# Designing a minibinder against peptide deformylase

Our target is peptide deformylase from Chlamydiota: MRRELCYYGNPILRTRCKEITDFESDEVRQLFEDLIDTVNSKPSLGLAAPQIGYAHRAFAITYTELDDEGYPIVTEHPKIYANPKITILDDTLWTHNEGCLSLPHLLVDVDRPWKIRIEAQDIHGQVFTEEHQGWMARPLLHENDHLNGVLTIDRIPKKERREVEPELKRIKKKYSS

Our starting binder: MEIKITEKQKKKIEELLEEMKKLKEKYPEKLSDLAEHLEETPEVYEKKKKAGEDEPMFIAMILVFKLFYLIQKKLNE

Backbone model:
Amino acid sequence: MRRELCYYGNPILRTRCKEITDFESDEVRQLFEDLIDTVNSKPSLGLAAPQIGYAHRAFAITYTELDDEGYPIVTEHPKIYANPKITILDDTLWTHNEGCLSLPHLLVDVDRPWKIRIEAQDIHGQVFTEEHQGWMARPLLHENDHLNGVLTIDRIPKKERREVEPELKRIKKKYSS
Amino acid sequence: MEIKITEKQKKKIEELLEEMKKLKEKYPEKLSDLAEHLEETPEVYEKKKKAGEDEPMFIAMILVFKLFYLIQKKLNE
């Protein structure tokens, strides 16, 4: 089911999510369906469980391949990462702007490590391992932060954090419910 | 590692953005749940284009194509 987003100010975005232990439970199966349906309804590279009201350690990533003309092939088959564990393989920091569905209209420059290994479970609880660098690593790091109650605004300098406070207050006012 | 975006790809992004603007004007009620994304996406693209960095432009292309897909899906319901 397509879910309404949780926006800045909602306490669930500051929650350390719980590991998933029963992949056959109705709640966990519903979580995976809701992640898939919700991320497929948004122009986003990923979506984490707390952004749709679940305190479980899972997120979805949109994968896109290019056709022979170099254009993205859009599918509705995002990949689920449950219980992810990230190992930094190259800690060289690189800076780029990141947006977040839970922080509408706010782009901030975030430093991320260059290369990672991610170990996670699929929707059946089967373990898999991937290595990613650069642009493919950044969405994984972003969504993993959500599982620890970490937002993009936590990874910017104190001065910049103060500068975005008026916009954060506007988001909280507009989307609080 | 370096990701490049071609002039053909840039032109296609801009074509889709213009087409999405026209579709928003023609079908405002059917596309109402995409309205914020339809307003934001061209602004984000222009900011990244002015910065001149190919990797952000490539990511913007993926998001533009996804947004256009969602529009087509919505209009065909």

Every structure and outcome here is a computational prediction, with nothing measured at the bench.

## Step 1: I59R and L63I

We begin in the binder's third helix, where I59 rests on target W135, and L63 on target S44 and L45. Introducing I59R and L63I sharply lowers predicted affinity, so the start remains our working design. No reliable pose emerges. Arginine may bring an unwelcome charge into nonpolar surroundings, though either substitution could be responsible.

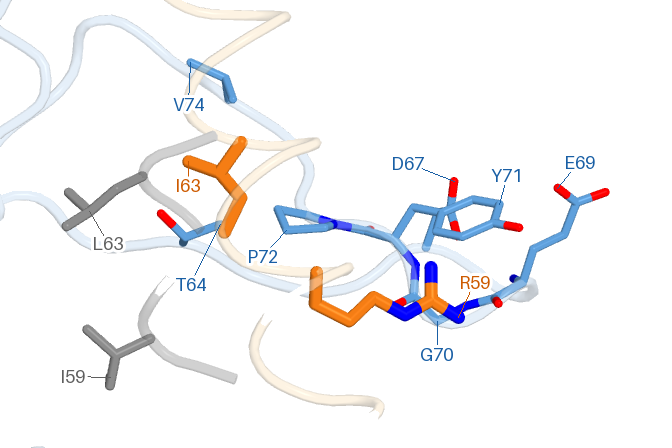
I59R and L63I are overlaid on the earlier pose near target T64, Y71 and P72, with old side chains gray, new ones orange and target residues blue. Dashes in these pictures mark polar contacts in a single prediction; the description keeps to bonds found in a majority of the models.

## Step 2: Q9F and K47G

In helix 1, binder Q9 hydrogen-bonds to the target's G70 backbone and touches Y71; in helix 2, K47 grazes target L107. Together, Q9F and K47G weaken predicted affinity, and we drop them. The binder's placement is uncertain. Perhaps the ring fits poorly, or glycine loosens its helix.

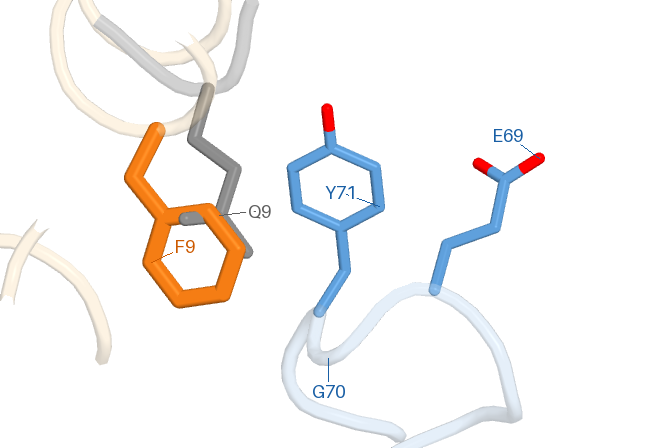
Q9F appears beside target E69, G70 and Y71.

## Step 3: E36D, L63A and K66L

Binder E36 pairs with target K174 and hydrogen-bonds to Y175, while L63 meets target S44 and L45. Binder K66 hydrogen-bonds to target T62 and the backbones of V39, K42 and S44. Swapped into the working design, E36D, L63A and K66L impair modelled binding and are discarded. We get no dependable pose, but leucine cannot supply lysine's hydrogen bonds, a plausible cost.

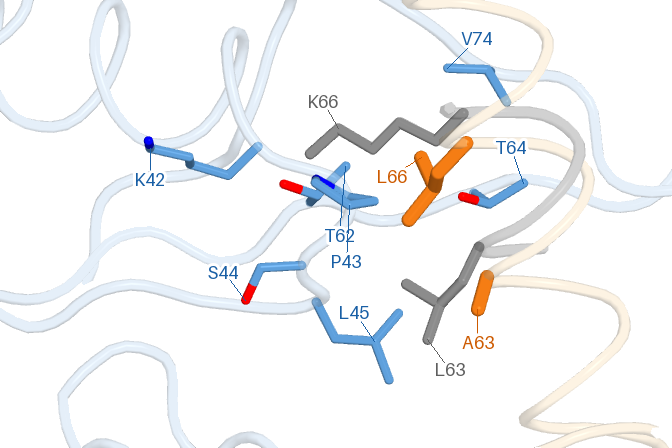
K66L and L63A are shown with target K42, S44, L45 and T62.

## Step 4: Q9T and H37L

We return to binder Q9, beside target G70 and Y71, and also change H37, which leans on target P43 from helix 2. Introducing Q9T and H37L lowers computed affinity, so neither stays. Without a trustworthy pose, contacts cannot tell us why.

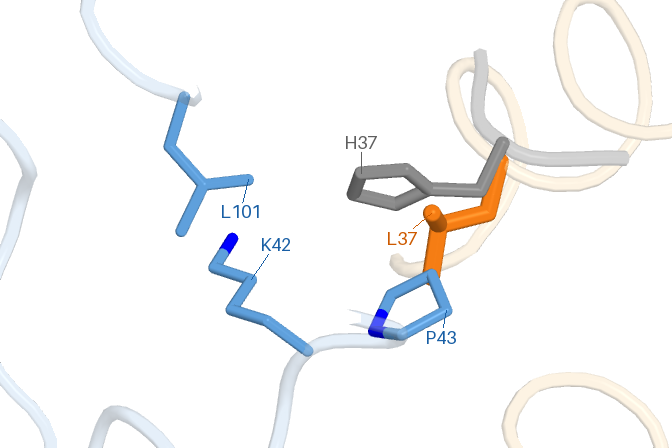
H37L is overlaid on the earlier pose near target K42 and P43.

## Step 5: E55D and K66H

Binder E55 hydrogen-bonds to target W135, and K66 reaches the target backbone around K42. The E55D and K66H pair greatly weakens predicted affinity, and we leave it behind. The pose is unresolved, but both replacements are shorter and may fail to reach their partners.

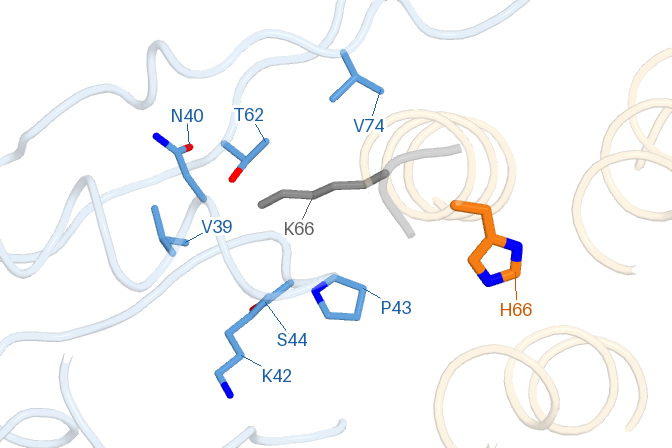
K66H is overlaid on the earlier pose among target V39, K42, S44 and T62.

## Step 6: P56D and F65W

In helix 3, binder P56 sits against target H96 and W135, and F65 against target Y71 and P72. Swapped in, P56D and F65W strongly boost predicted binding, giving us a new working design.

D56 now hydrogen-bonds to target H96, while W65 keeps the same partners. Elsewhere, binder E40 and E43 gain hydrogen bonds to target H105, K47 settles against target L107, and K8 eases off target Y71. The added polar contacts may explain the gain, though we cannot separate the substitutions.

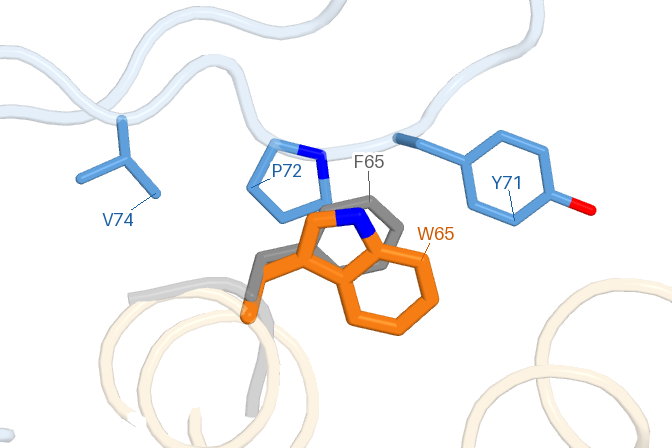
F65W appears with target Y71, P72 and V74.

## Step 7: K8A, K47M and Y69H

Binder K8 skims target Y71, K47 contacts target L107, and Y69 lies on target V74 while hydrogen-bonding to E76. Introducing K8A, K47M and Y69H sharply lowers expected affinity, so we keep none. No pose is convincing. Losing tyrosine's reach and hydroxyl is one possible cause.

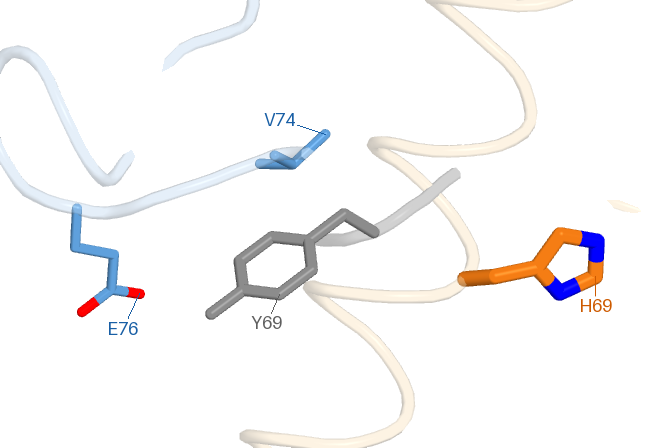
Y69H is overlaid on the earlier pose beside target V74 and E76.

## Step 8: L34D and E40N

In helix 2, binder L34 brushes target S41, and E40 hydrogen-bonds to the target's H105 backbone. With L34D and E40N, predicted affinity weakens, and the working design stands. N40 still hydrogen-bonds to H105, but D34 finds no stable partner and binder E53 loses target H96. Replacing leucine with a charge may disturb the binder's own packing.

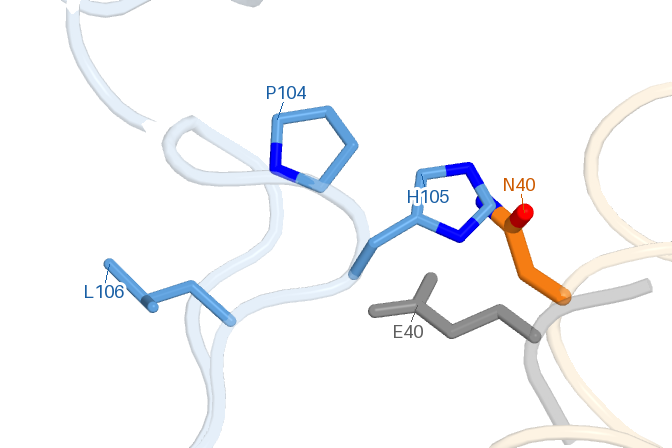
E40N is shown beside target P104 and H105.

## Step 9: H37W and L67K

Binder H37 and L67 both lie against target P43, with H37 also touching target K42. Swapped into the working design, H37W and L67K severely impair modelled binding and are set aside. With no reliable placement, we can only suspect crowding by tryptophan, or repulsion between the new lysine and target K42.

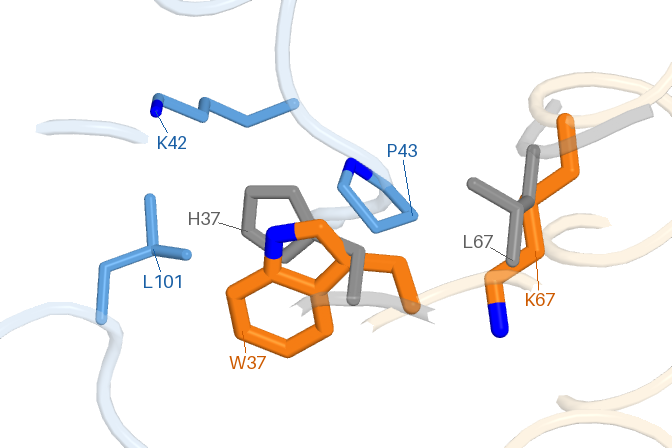
H37W and L67K appear with target K42, P43 and L101.

## Step 10: H37D and I59V

We stay with binder H37, against target K42 and P43, and add I59, which only just reaches target L45. Introducing H37D and I59V raises predicted affinity, and both carry forward.

D37 forms a salt bridge with target K42 and still touches P43. V59 nestles against target L45, and binder L63 gains contact with target P43. Charge pairing and a better nonpolar fit may both contribute.

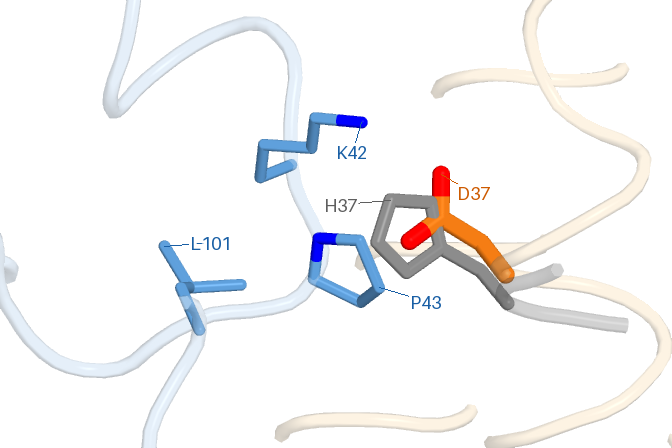
H37D is shown with target K42 and P43.

## Step 11: E36H, E43N and M61L

Binder E36 hydrogen-bonds to target Y175 and E43 to target H105, while M61 rests on target P72. The combination of E36H, E43N and M61L greatly weakens computed affinity, so we drop it.

L61 keeps its partner, but H36 makes only glancing contacts and N43 none that persist. Binder W65 gains a hydrogen bond to the target's P72 backbone, while Y69 loses packing against target E76. The lost glutamate hydrogen bonds seem the likeliest cost.

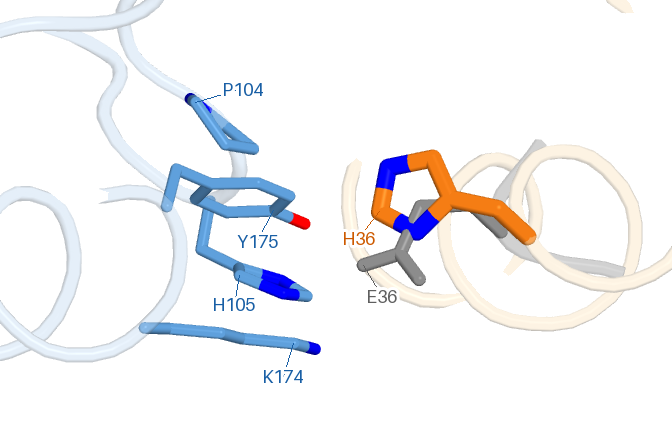
E36H appears among target P104, H105, K174 and Y175.

## Step 12: Q9I and E53D

Binder Q9 still hydrogen-bonds to target G70, and E53, in a loop, grazes target H96. Swapped in, Q9I and E53D leave predicted binding about the same, and we keep the working design. I9 loses the hydrogen bond but still touches target Y71, while D53 gains one to H96. These effects may cancel, or both may be small.

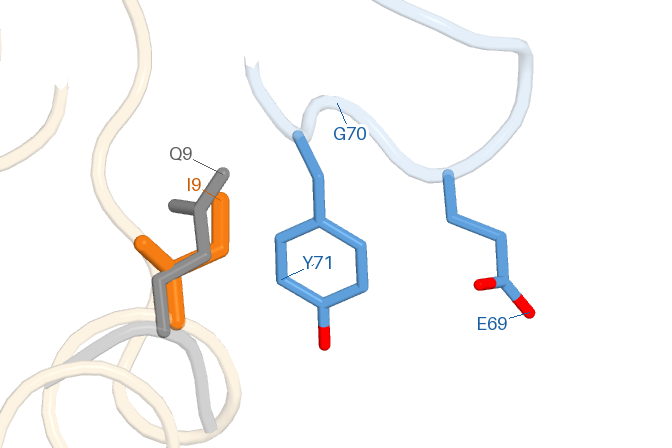
Q9I is shown beside target E69, G70 and Y71.

## Step 13: E40I, W65F and L70I

Binder E40 lies against target P104 and H105, hydrogen-bonding to the latter's backbone. W65 meets target Y71 and P72, and L70 meets target S41 and K42. Introducing E40I, W65F and L70I raises predicted affinity, and all three join the working design.

Each keeps its packing partners, although I40 gives up the hydrogen bond. Binder K73 adds packing against target E76, K66 loses target P43, and K74 approaches the like-charged target R2. Isoleucine may suit the rings of P104 and H105, but the contacts offer no clear explanation.

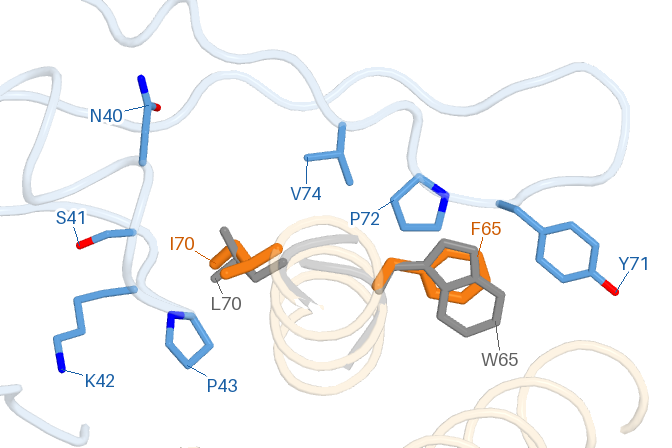
L70I and W65F appear with target S41, K42, Y71 and P72.

## Step 14: K8A, V44F and K47H

Binder K8 brushes target E69 and Y71, while V44 and K47 share target L107. Together, K8A, V44F and K47H weaken expected affinity and are not kept.

A8 skims Y71, F44 and H47 retain L107, and H47 adds target N97. Binder D33 gains a salt bridge to target R2 and I70 reaches target N40, while E53 loses target H96. These contacts do not readily explain the decline.

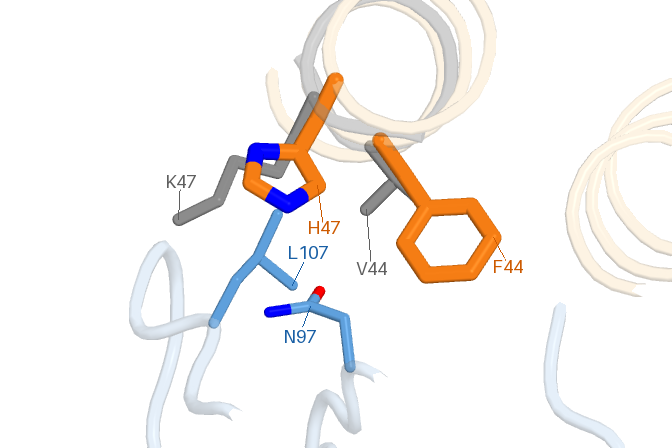
K47H and V44F are shown with target N97 and L107.

## Step 15: E55Y and V59T

Binder E55 rests on target H96, and V59 on target L45. Swapped into the working design, E55Y and V59T severely impair predicted binding, so we discard them.

Y55 keeps H96, but T59 only skims L45 and H96. Binder K48 loses its hydrogen bond to the target's N97 backbone, E53 leaves target H96, and I62 leaves target W135. Threonine's hydroxyl may suit the nonpolar patch poorly, or tyrosine's bulk may displace its neighbors.

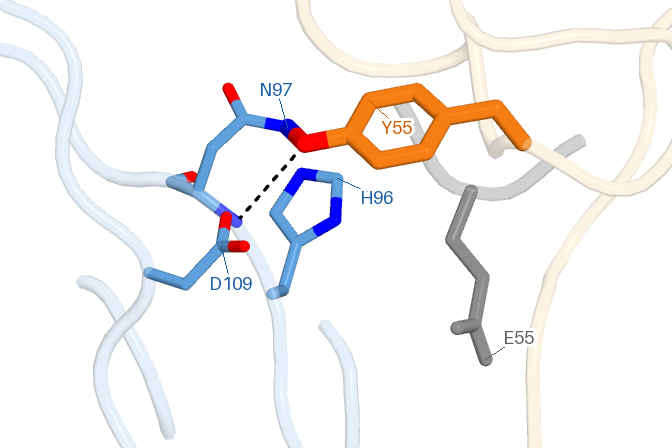
E55Y appears near target H96, N97 and D109, with the old binder overlaid on the new pose.

## What this target wants

Our best design comes from step 13 and is predicted to bind far better than the start. It carries H37D, E40I, P56D, I59V and L70I: MEIKITEKQKKKIEELLEEMKKLKEKYPEKLSDLAEDLEITPEVYEKKKKAGEDEDMFVAMILVFKLFYIIQKKLNE

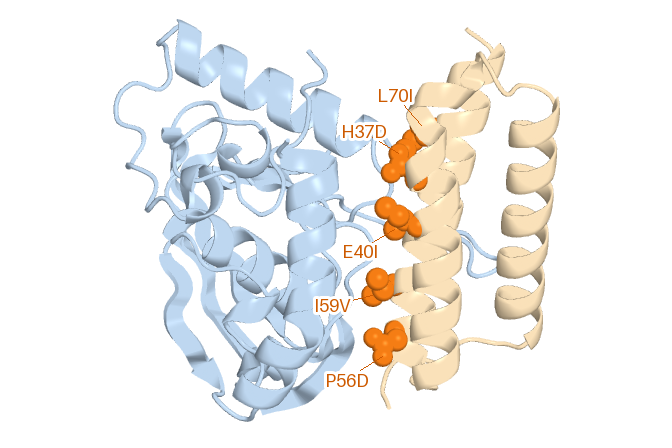
The whole final complex shows the target in pale blue and the binder in pale orange, with side chains that differ from the start as orange spheres.

Because substitutions always arrive together here, single-position preferences remain inferences. The predictions favor a largely nonpolar face on binder helix 3: compact V59, with I62 and L63, against target L45; an aromatic at 65 against target Y71 and P72; and L67 and I70 along target S41 to P43. On helix 2, they accommodate isoleucine at 40 against target P104 and H105.

Around that packing, they favor well-matched polar groups. Binder K66 supplies hydrogen bonds to the target backbone, and Y69 and K73 meet target E76. Acidic binder residues E36, D37, E43 and D56 engage target Y175, K42, H105 and H96, respectively.

The predictions lean against charged or polar residues at binder position 59, large hydrophobic ones at 37, lysine at 67, and replacements that shorten the reach of E36 or K66.